Designing a minibinder against an Actinomycetes N-acetyltransferase

Target sequence: MVTLDSWSEQDFTLLEGCNTPEMTAHLGGPETPAKLRERQQRYVENAFTGEMFVIVTDDGDRAGLVGYWEHTEAAEMVWETGWAILPEFQGRGLATAAVHEVAKVAAAAGRHSTLHAYPGVTNTASNALCRKAGFVLLGDRDFEYPKGHWMRCNDWCLELSAPRH

Starting binder: DERIERVLKVLALFLRRARREPTTFETEKEIFDYVASRLGAIGVSKEEFLELVKEQYEKYGVEFSPKLLDLAVEAFEEQ

Predicted starting complex, target first:
């Protein structure tokens, strides 16, 4: 069981903890400290097309991050998700639980009916998570992230439920 | 029915990609298994499922070969 807290000023250390060579290998490597500060500000201020959350365990530990944002896929606007779990909290099913919780938030937002994840084709853990969480694989494609970094990614798609009152 | 349309949107996203790039039978099987399972759970008949899938393939200009028809039938019957 996890809870999603809104991103706050206290959470910069979480960005630092997720910014290791190992955790960013599929994302073109660690960001510079200046870039990480810019990312913190965007998350605190919601200065992007979605929301970023802190993953909070039942014990109150701030174990990782998950969010959703707009992305254009095949000429259609969709929700995209991404996550990271600090190493000491990995292997406990927290990412899967967090993805399910953020999917509920994205569904309630109501603008798009599918949620997508784009793990690199060689990212075994993230691809296994998508399948376990109920995403269906639509195929692979070239993906640029961050700017100037291209890799082959899978397009995993989760059908979102209709919004509820 | 909004439930049917949400399932078909997943198929449509697949077909928009398939129109531009070759697909594999593994990916087509996964899509058919998903669509068949979801539409079957809603109560859609085999005949209606096949018609909906064929209509989507035609809409996006992707060939619905006899081999794909066999795959779709198998997916629905196994769900």
């Amino acid at each position: 069981m996890v809870t999603l807290d809104s991103w706050s000023e206290q959470d910069f250390t979480l960005l630092e903890g997720c910014n290791t060579p190992e955790m960013t290998a599929h994302l073109g490597g660690p960001e510079t400290p200046a870039k990480l500060r810019e990312r913190q500000q965007r998350y605190v201020e919601n200065a992007f097309t979605g929301e970023m959350f802190v993953i909070v365990t039942d014990d109150g530990d701030r174990a990782g991050l998950v969010g959703y944002w707009e992305h254009t896929e095949a000429a259609e606007m969709v929700w995209e998700t991404g996550w990271a779990i600090l190493p000491e909290f990995q292997g406990r099913g927290l990412a899967t639980a967090a993805v399910h919780e953020v999917a509920k938030v994205a569904a309630a937002a109501g603008r798009h009916s599918t949620l997508h994840a784009y793990p690199g084709v060689t990212n075994t853990a993230s691809n296994a998570l998508c399948r376990k969480a109920g995403f269906v694989l639509l195929g692979d494609r070239d993906f640029e992230y961050p700017k100037g970094h291209w890799m082959r990614c899978n397009d995993w798609c989760l059908e979102l439920s209709a919004p509820r009152h | 029915d909004e439930r049917i349309e949400r399932v078909l949107k997943v198929l449509a996203l697949f077909l928009r990609r398939a129109r531009r790039e070759p697909t594999t039978f593994e990916t087509e099987k996964e899509i058919f298994d998903y669509v068949a399972s979801r539409l079957g759970a809603i109560g859609v008949s085999k005949e209606e499922f096949l018609e909906l899938v064929k209509e989507q393939y035609e809409k996006y200009g992707v060939e619905f070969s006899p081999k794909l028809l066999d795959l779709a039938v198998e997916a629905f019957e196994e769900q």

The structures and binding outcomes described here were all predicted by computation, not measured.

1. With the starting design as the reference, V7L, L13Y and E21K lowered predicted affinity. On the binder's first helix, Leu13 had rested against target Glu76 and Thr114; the tyrosine hydrogen-bonded to both and reached Val78 and His116. Leu7 met target Glu159, and Lys21 traded a salt bridge to target Arg152 for one to Asp140. Binder Arg17, meanwhile, let go of target Gly139 and Asp140, which may have offset the additions.

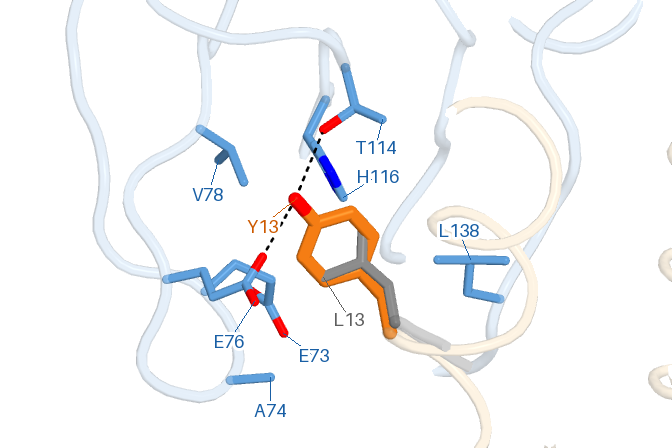
L13Y near target Glu76, Val78, Thr114 and His116, with the old side chain gray, the new one orange and target residues blue. In every panel, a dashed line is a polar contact in that particular model; only those that persist from model to model count as bonds in the text.

2. The computed binding call for L13F, F14M and R20F was a large loss. Phe13 spread over more of the target and Phe20 found target Ala74, but Met14 only grazed target Leu138, where the original ring had packed. Binder Arg6 also lost target Leu160 and Ala162, and Val10 left Cys157. A flexible methionine may cover Leu138 poorly, though that swap was not isolated.

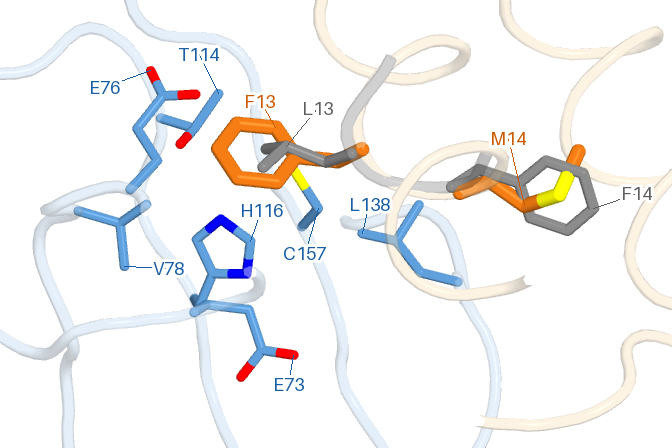
L13F and F14M beside target Glu76, Thr114, His116 and Leu138.

3. The verdict on R16K, R17H and Q56R was improved predicted binding, and this variant became the reference. Lys16 kept the arginine's salt bridge to target Glu76 and its hydrogen bond to the Ala74 backbone, while Arg56 stayed clear of the target. Arg17 had reached target Gly139 and the Asp140 backbone; His17 instead hydrogen-bonded to Glu73 and Asp155 and lay against Leu138 and Arg141. A compact polar ring plausibly suits that mix of acidic and nonpolar surface.

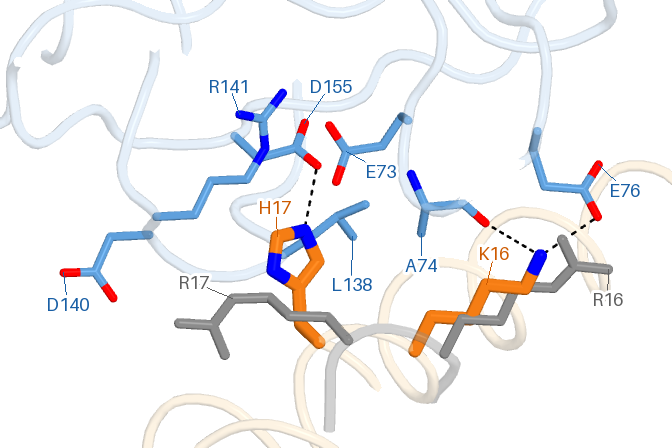
R17H and R16K with target Glu73, Ala74, Glu76, Leu138 and Asp155.

4. Against the new reference, R6T, E21H and K54R sharply lowered predicted affinity. Binder Arg6 had stretched across target Ser113, Glu159 and Ala162 and hydrogen-bonded to the Leu160 backbone; the short threonine kept only Glu159. In the loop after the first helix, His21 gave up the salt bridge to target Arg152. Position 54 was away from the interface, so the other losses seem the likelier causes.

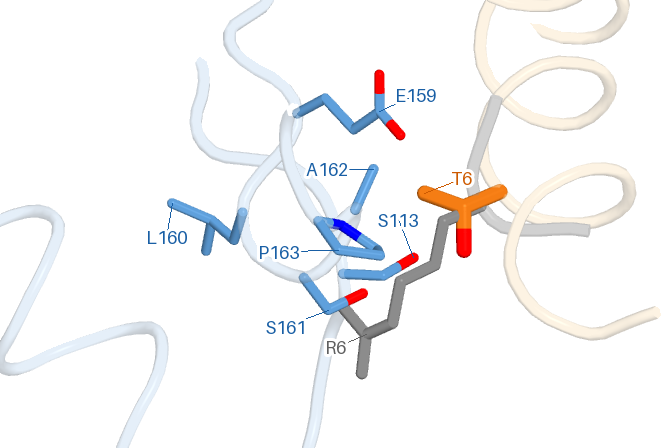
R6T beside target Ser113, Glu159, Leu160 and Ala162.

5. The computed call for V35L, L39F and V73A was a gain, and all three swaps were carried forward. Binder positions 35 and 39 lie in the second helix and 73 in the fourth, and none held a steady contact with the target before or after. The contacts do not explain this result; altered packing within the binder is one possibility.

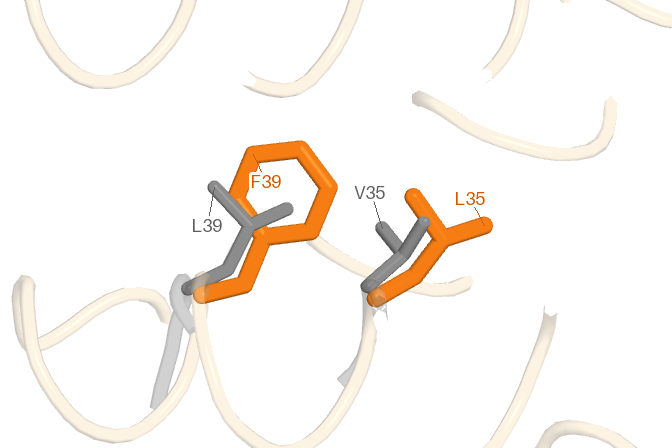
V35L and L39F in the binder, with no target residue near enough to draw.

6. The verdict on E2R, R6W and R20P was greatly reduced predicted binding. The variant could not be placed reliably on the target, so its contacts are unknown. Tryptophan may have been too bulky for Arg6's place beside target Glu159 and Leu160, and proline, lacking a backbone amide hydrogen, may have disturbed the end of the first helix.

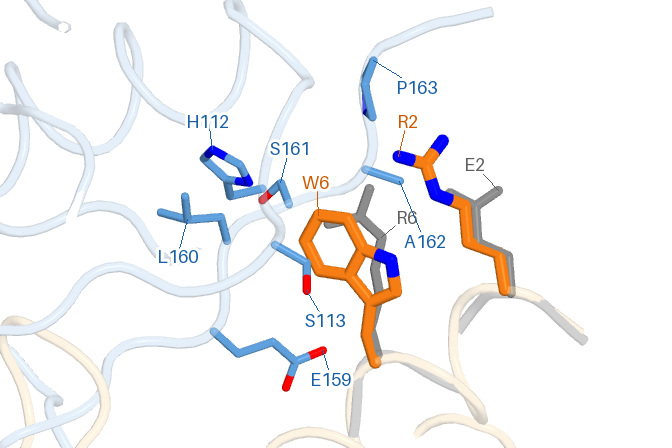
R6W and E2R laid onto the earlier design's pose, near target Ser113, Glu159 and Ala162.

7. Relative to the reference, R6E, V10D and R38M cut predicted affinity severely. Again, no dependable binding arrangement emerged. Binder Arg6 and Arg38 had both met target Glu159, the latter through a salt bridge, and Val10 had rested on target Cys157. Removing positive charge and adding carboxylates here would be expected to repel Glu159 and to spoil a nonpolar contact.

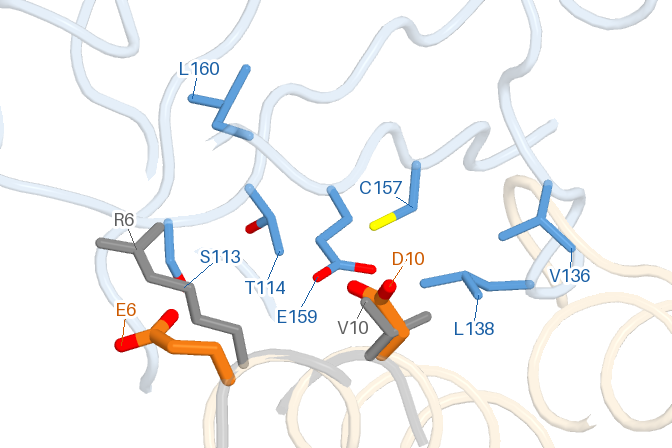
R6E and V10D laid onto the earlier design's pose, near target Cys157, Glu159 and Leu160.

8. The computed call for K16W, H17N and E30G was essentially no change, and the reference stayed. Trp16 still leaned on target Ala74 but lost the lysine's polar contacts, and Asn17 only brushed the strand around target Leu138. Gly30 dropped the salt bridge to target Arg131, which binder Glu26 took over, while Thr27 gained target Leu137. Those replacements may have compensated, but the result cautions against calling His17 indispensable.

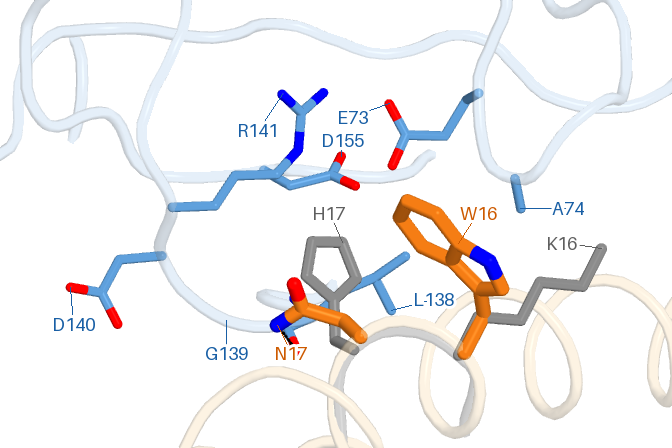
H17N and K16W near target Glu73, Ala74, Leu138 and Asp155.

9. The verdict on E2N, R6K and L13F was much weaker predicted binding. The binder was modelled at a different site, with Lys6 on target Thr49 and Gly50, and Phe13 among target Glu38, Gln41, Arg42, Glu45 and Ala47. Since lysine preserves the charge at position 6, the move suggests that charge alone did not secure the original site, although the other swaps may have contributed.

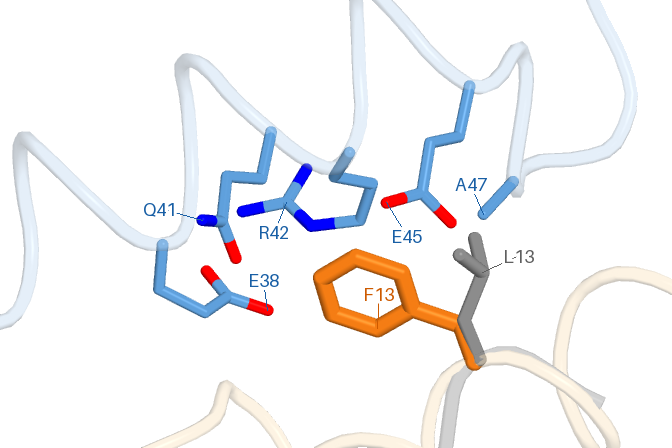
L13F with the old binder laid onto the new pose, beside target Glu38, Gln41, Arg42 and Glu45.

10. Compared with the reference, K9Q, F14M and I31F lowered predicted affinity steeply. The modelled placement was too uncertain to read. Glutamine could not reproduce Lys9's salt bridge to target Glu76, and binder Phe14 and Ile31, which had both pressed on target Leu138, changed together. As in variant 2, losing the Phe14 ring was a reasonable suspect.

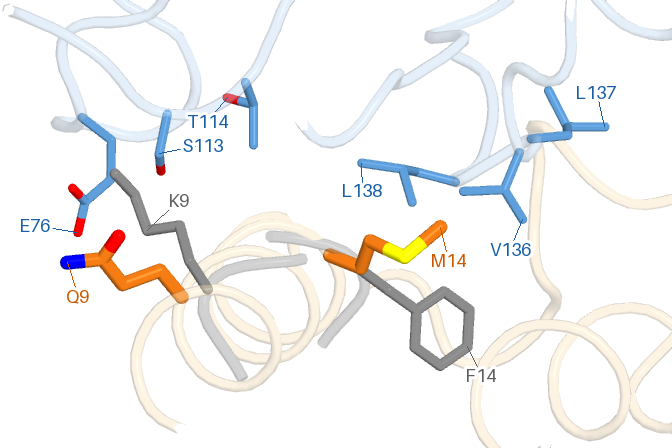
K9Q and F14M laid onto the earlier design's pose, near target Glu76 and Leu138.

11. The computed call for V7A, L13R and F14L was a heavy loss. This variant also lacked a trustworthy pose. Binder Val7 had scarcely reached the target, so the neighbouring swaps look more relevant: arginine brought a long, charged chain to Leu13's snug position on target Thr114 and Glu76, and leucine offered target Leu138 less surface than Phe14 had.

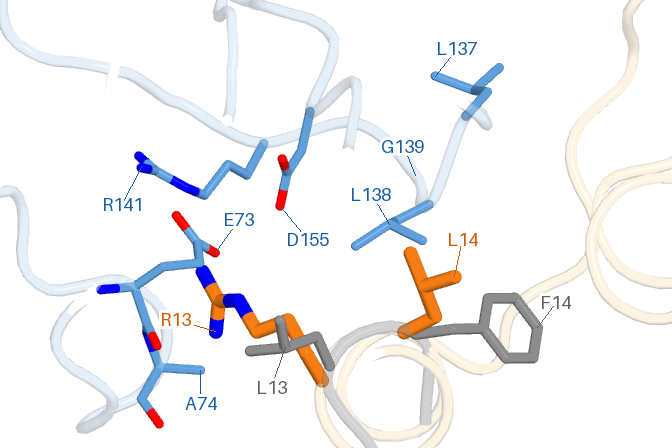
L13R and F14L laid onto the earlier design's pose, near target Glu73, Ala74 and Leu138.

12. The verdict on E28Q, I31F and S65N was improved predicted binding, making this variant the reference. On the second helix, Ile31 had touched only target Leu138, whereas Phe31 spanned Val136 as well. Binder Thr27 picked up target Leu137, though Leu13 lost Thr114. Gln28 and Asn65 made no lasting target contact, so fuller coverage of this hydrophobic strand is the natural inference. I31F had also appeared in variant 10, but there without Phe14 and Lys9.

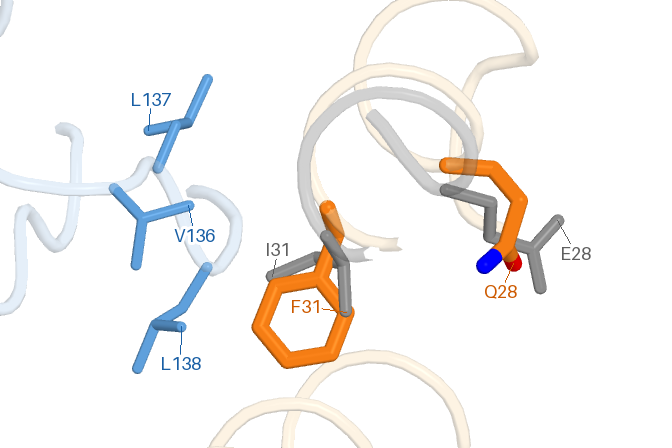
I31F and E28Q, with target Val136, Leu137 and Leu138.

13. With that reference as the baseline, L13F, E21K and F31M left predicted affinity about level and were not kept. Phe13 extended from target Glu76 to Glu73, Val78, Thr114, His116 and Leu138, while Met31 kept Val136 but lost Leu138. Lys21 paired with target Asp140 at the price of sitting near Arg152, reversing the glutamate's compromise. Gains and losses may have cancelled, and Phe13 could evidently be accommodated in this setting.

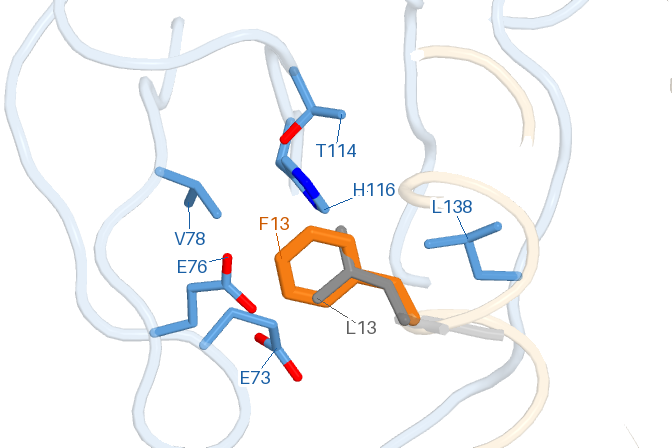
L13F among target Glu73, Glu76, Val78, Thr114, His116 and Leu138.

14. The computed call for R6Q, H17I and F31I was a large loss. Gln6 hydrogen-bonded to the backbone of target Ser113 but no longer reached Leu160 or Ala162. Ile17 stayed on target Leu138 and Asp155 without the histidine's hydrogen bond, and Ile31 withdrew from Val136. Weakening several parts of the interface together probably mattered, and an aliphatic group is a poor partner for an aspartate.

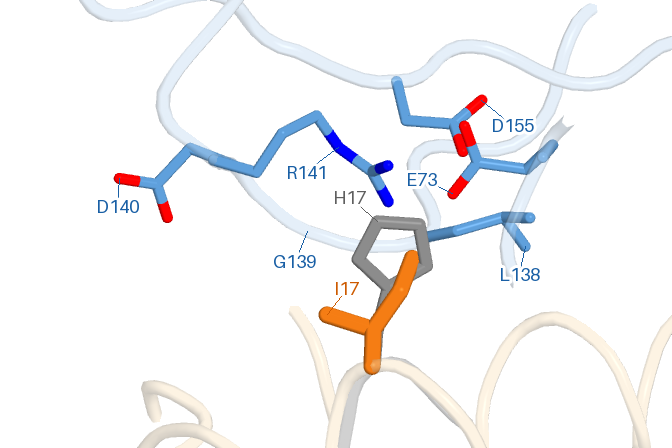
H17I near target Leu138, Gly139, Arg141 and Asp155.

15. The verdict on L13V, K16I and Y34Q was strongly reduced predicted binding. No convincing pose was found. The swaps removed Lys16's salt bridge to target Glu76 and the Tyr34 ring, which had lain on target Val136 and hydrogen-bonded to Glu159. Variant 8 had tolerated losing that lysine, so suspicion falls more on Y34Q, or on the β-branched residues, which tend to destabilize helices.

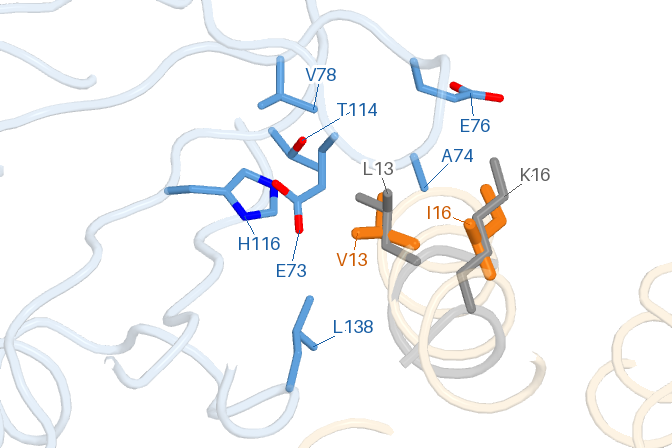
L13V and K16I laid onto the earlier design's pose, near target Ala74, Glu76 and Thr114.

16. Against the reference, E2S, R6L and R20K held predicted affinity near baseline and were not adopted. Leu6 packed against target Ser113 and Glu159 without the hydrogen bond to Leu160, and binder Tyr34 and Arg38 added packing on Glu159. Ser2 stayed off the target, and Lys20 no longer sat against the like-charged target Arg141. Arg6 was therefore replaceable here, perhaps because leucine kept part of its packing while a repulsion was relieved.

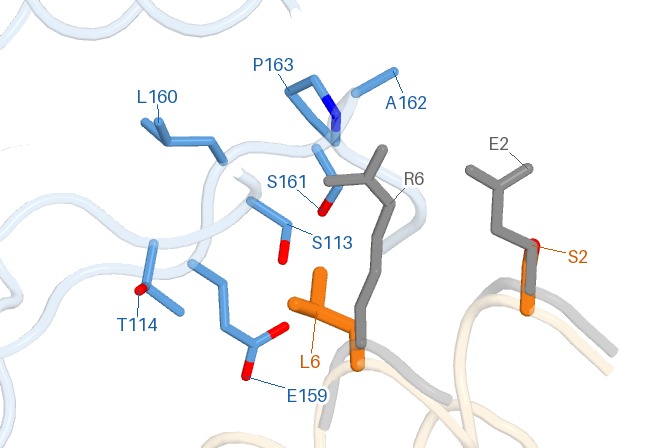
R6L and E2S near target Ser113, Glu159, Leu160 and Ala162.

The best design overall was variant 12, which accumulated the swaps of variants 3, 5 and 12. It was predicted to bind far better than the starting design, with a confidently modelled interface.

Final binder: DERIERVLKVLALFLKHARREPTTFETQKEFFDYLASRFGAIGVSKEEFLELVKERYEKYGVEFNPKLLDLAAEAFEEQ

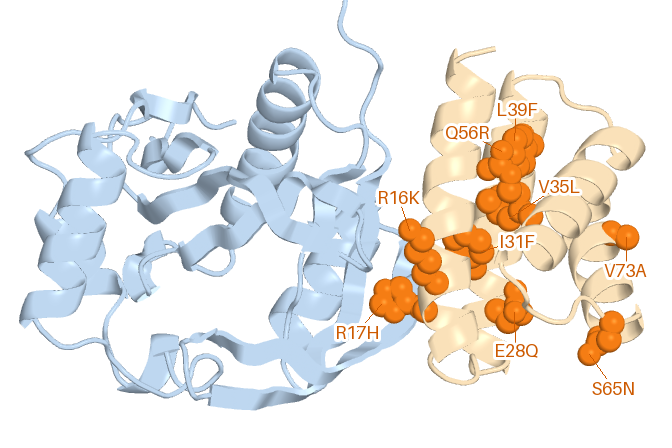
The final complex, with the target pale blue, the binder pale orange and side chains that differ from the start as orange spheres.

Because the swaps always came in groups, the preferences at single positions are inferences. The predictions favor aromatic coverage of the target's Val136 to Leu138 strand by binder Phe14, Phe31 and Tyr34, with the nonpolar Val10 on target Cys157. Around that core they favor histidine at binder position 17, facing target Asp155, and complementary charges: binder Lys16 for target Glu76, Arg38 for Glu159, and Glu30 for Arg131, although the charges at 16 and 30 could be given up in one variant. Binder position 6 did best with arginine lying across target Ser113 and Glu159 and reaching the Leu160 backbone, with leucine the only tolerated alternative. Leucine sufficed at position 13, where larger rings added contacts without a predicted gain. The changes to avoid are those that accompanied large predicted losses: replacing Phe14 or Tyr34, putting acids near target Glu159 and Cys157, shortening position 6 to a polar residue, and introducing proline or β-branched residues into the first helix.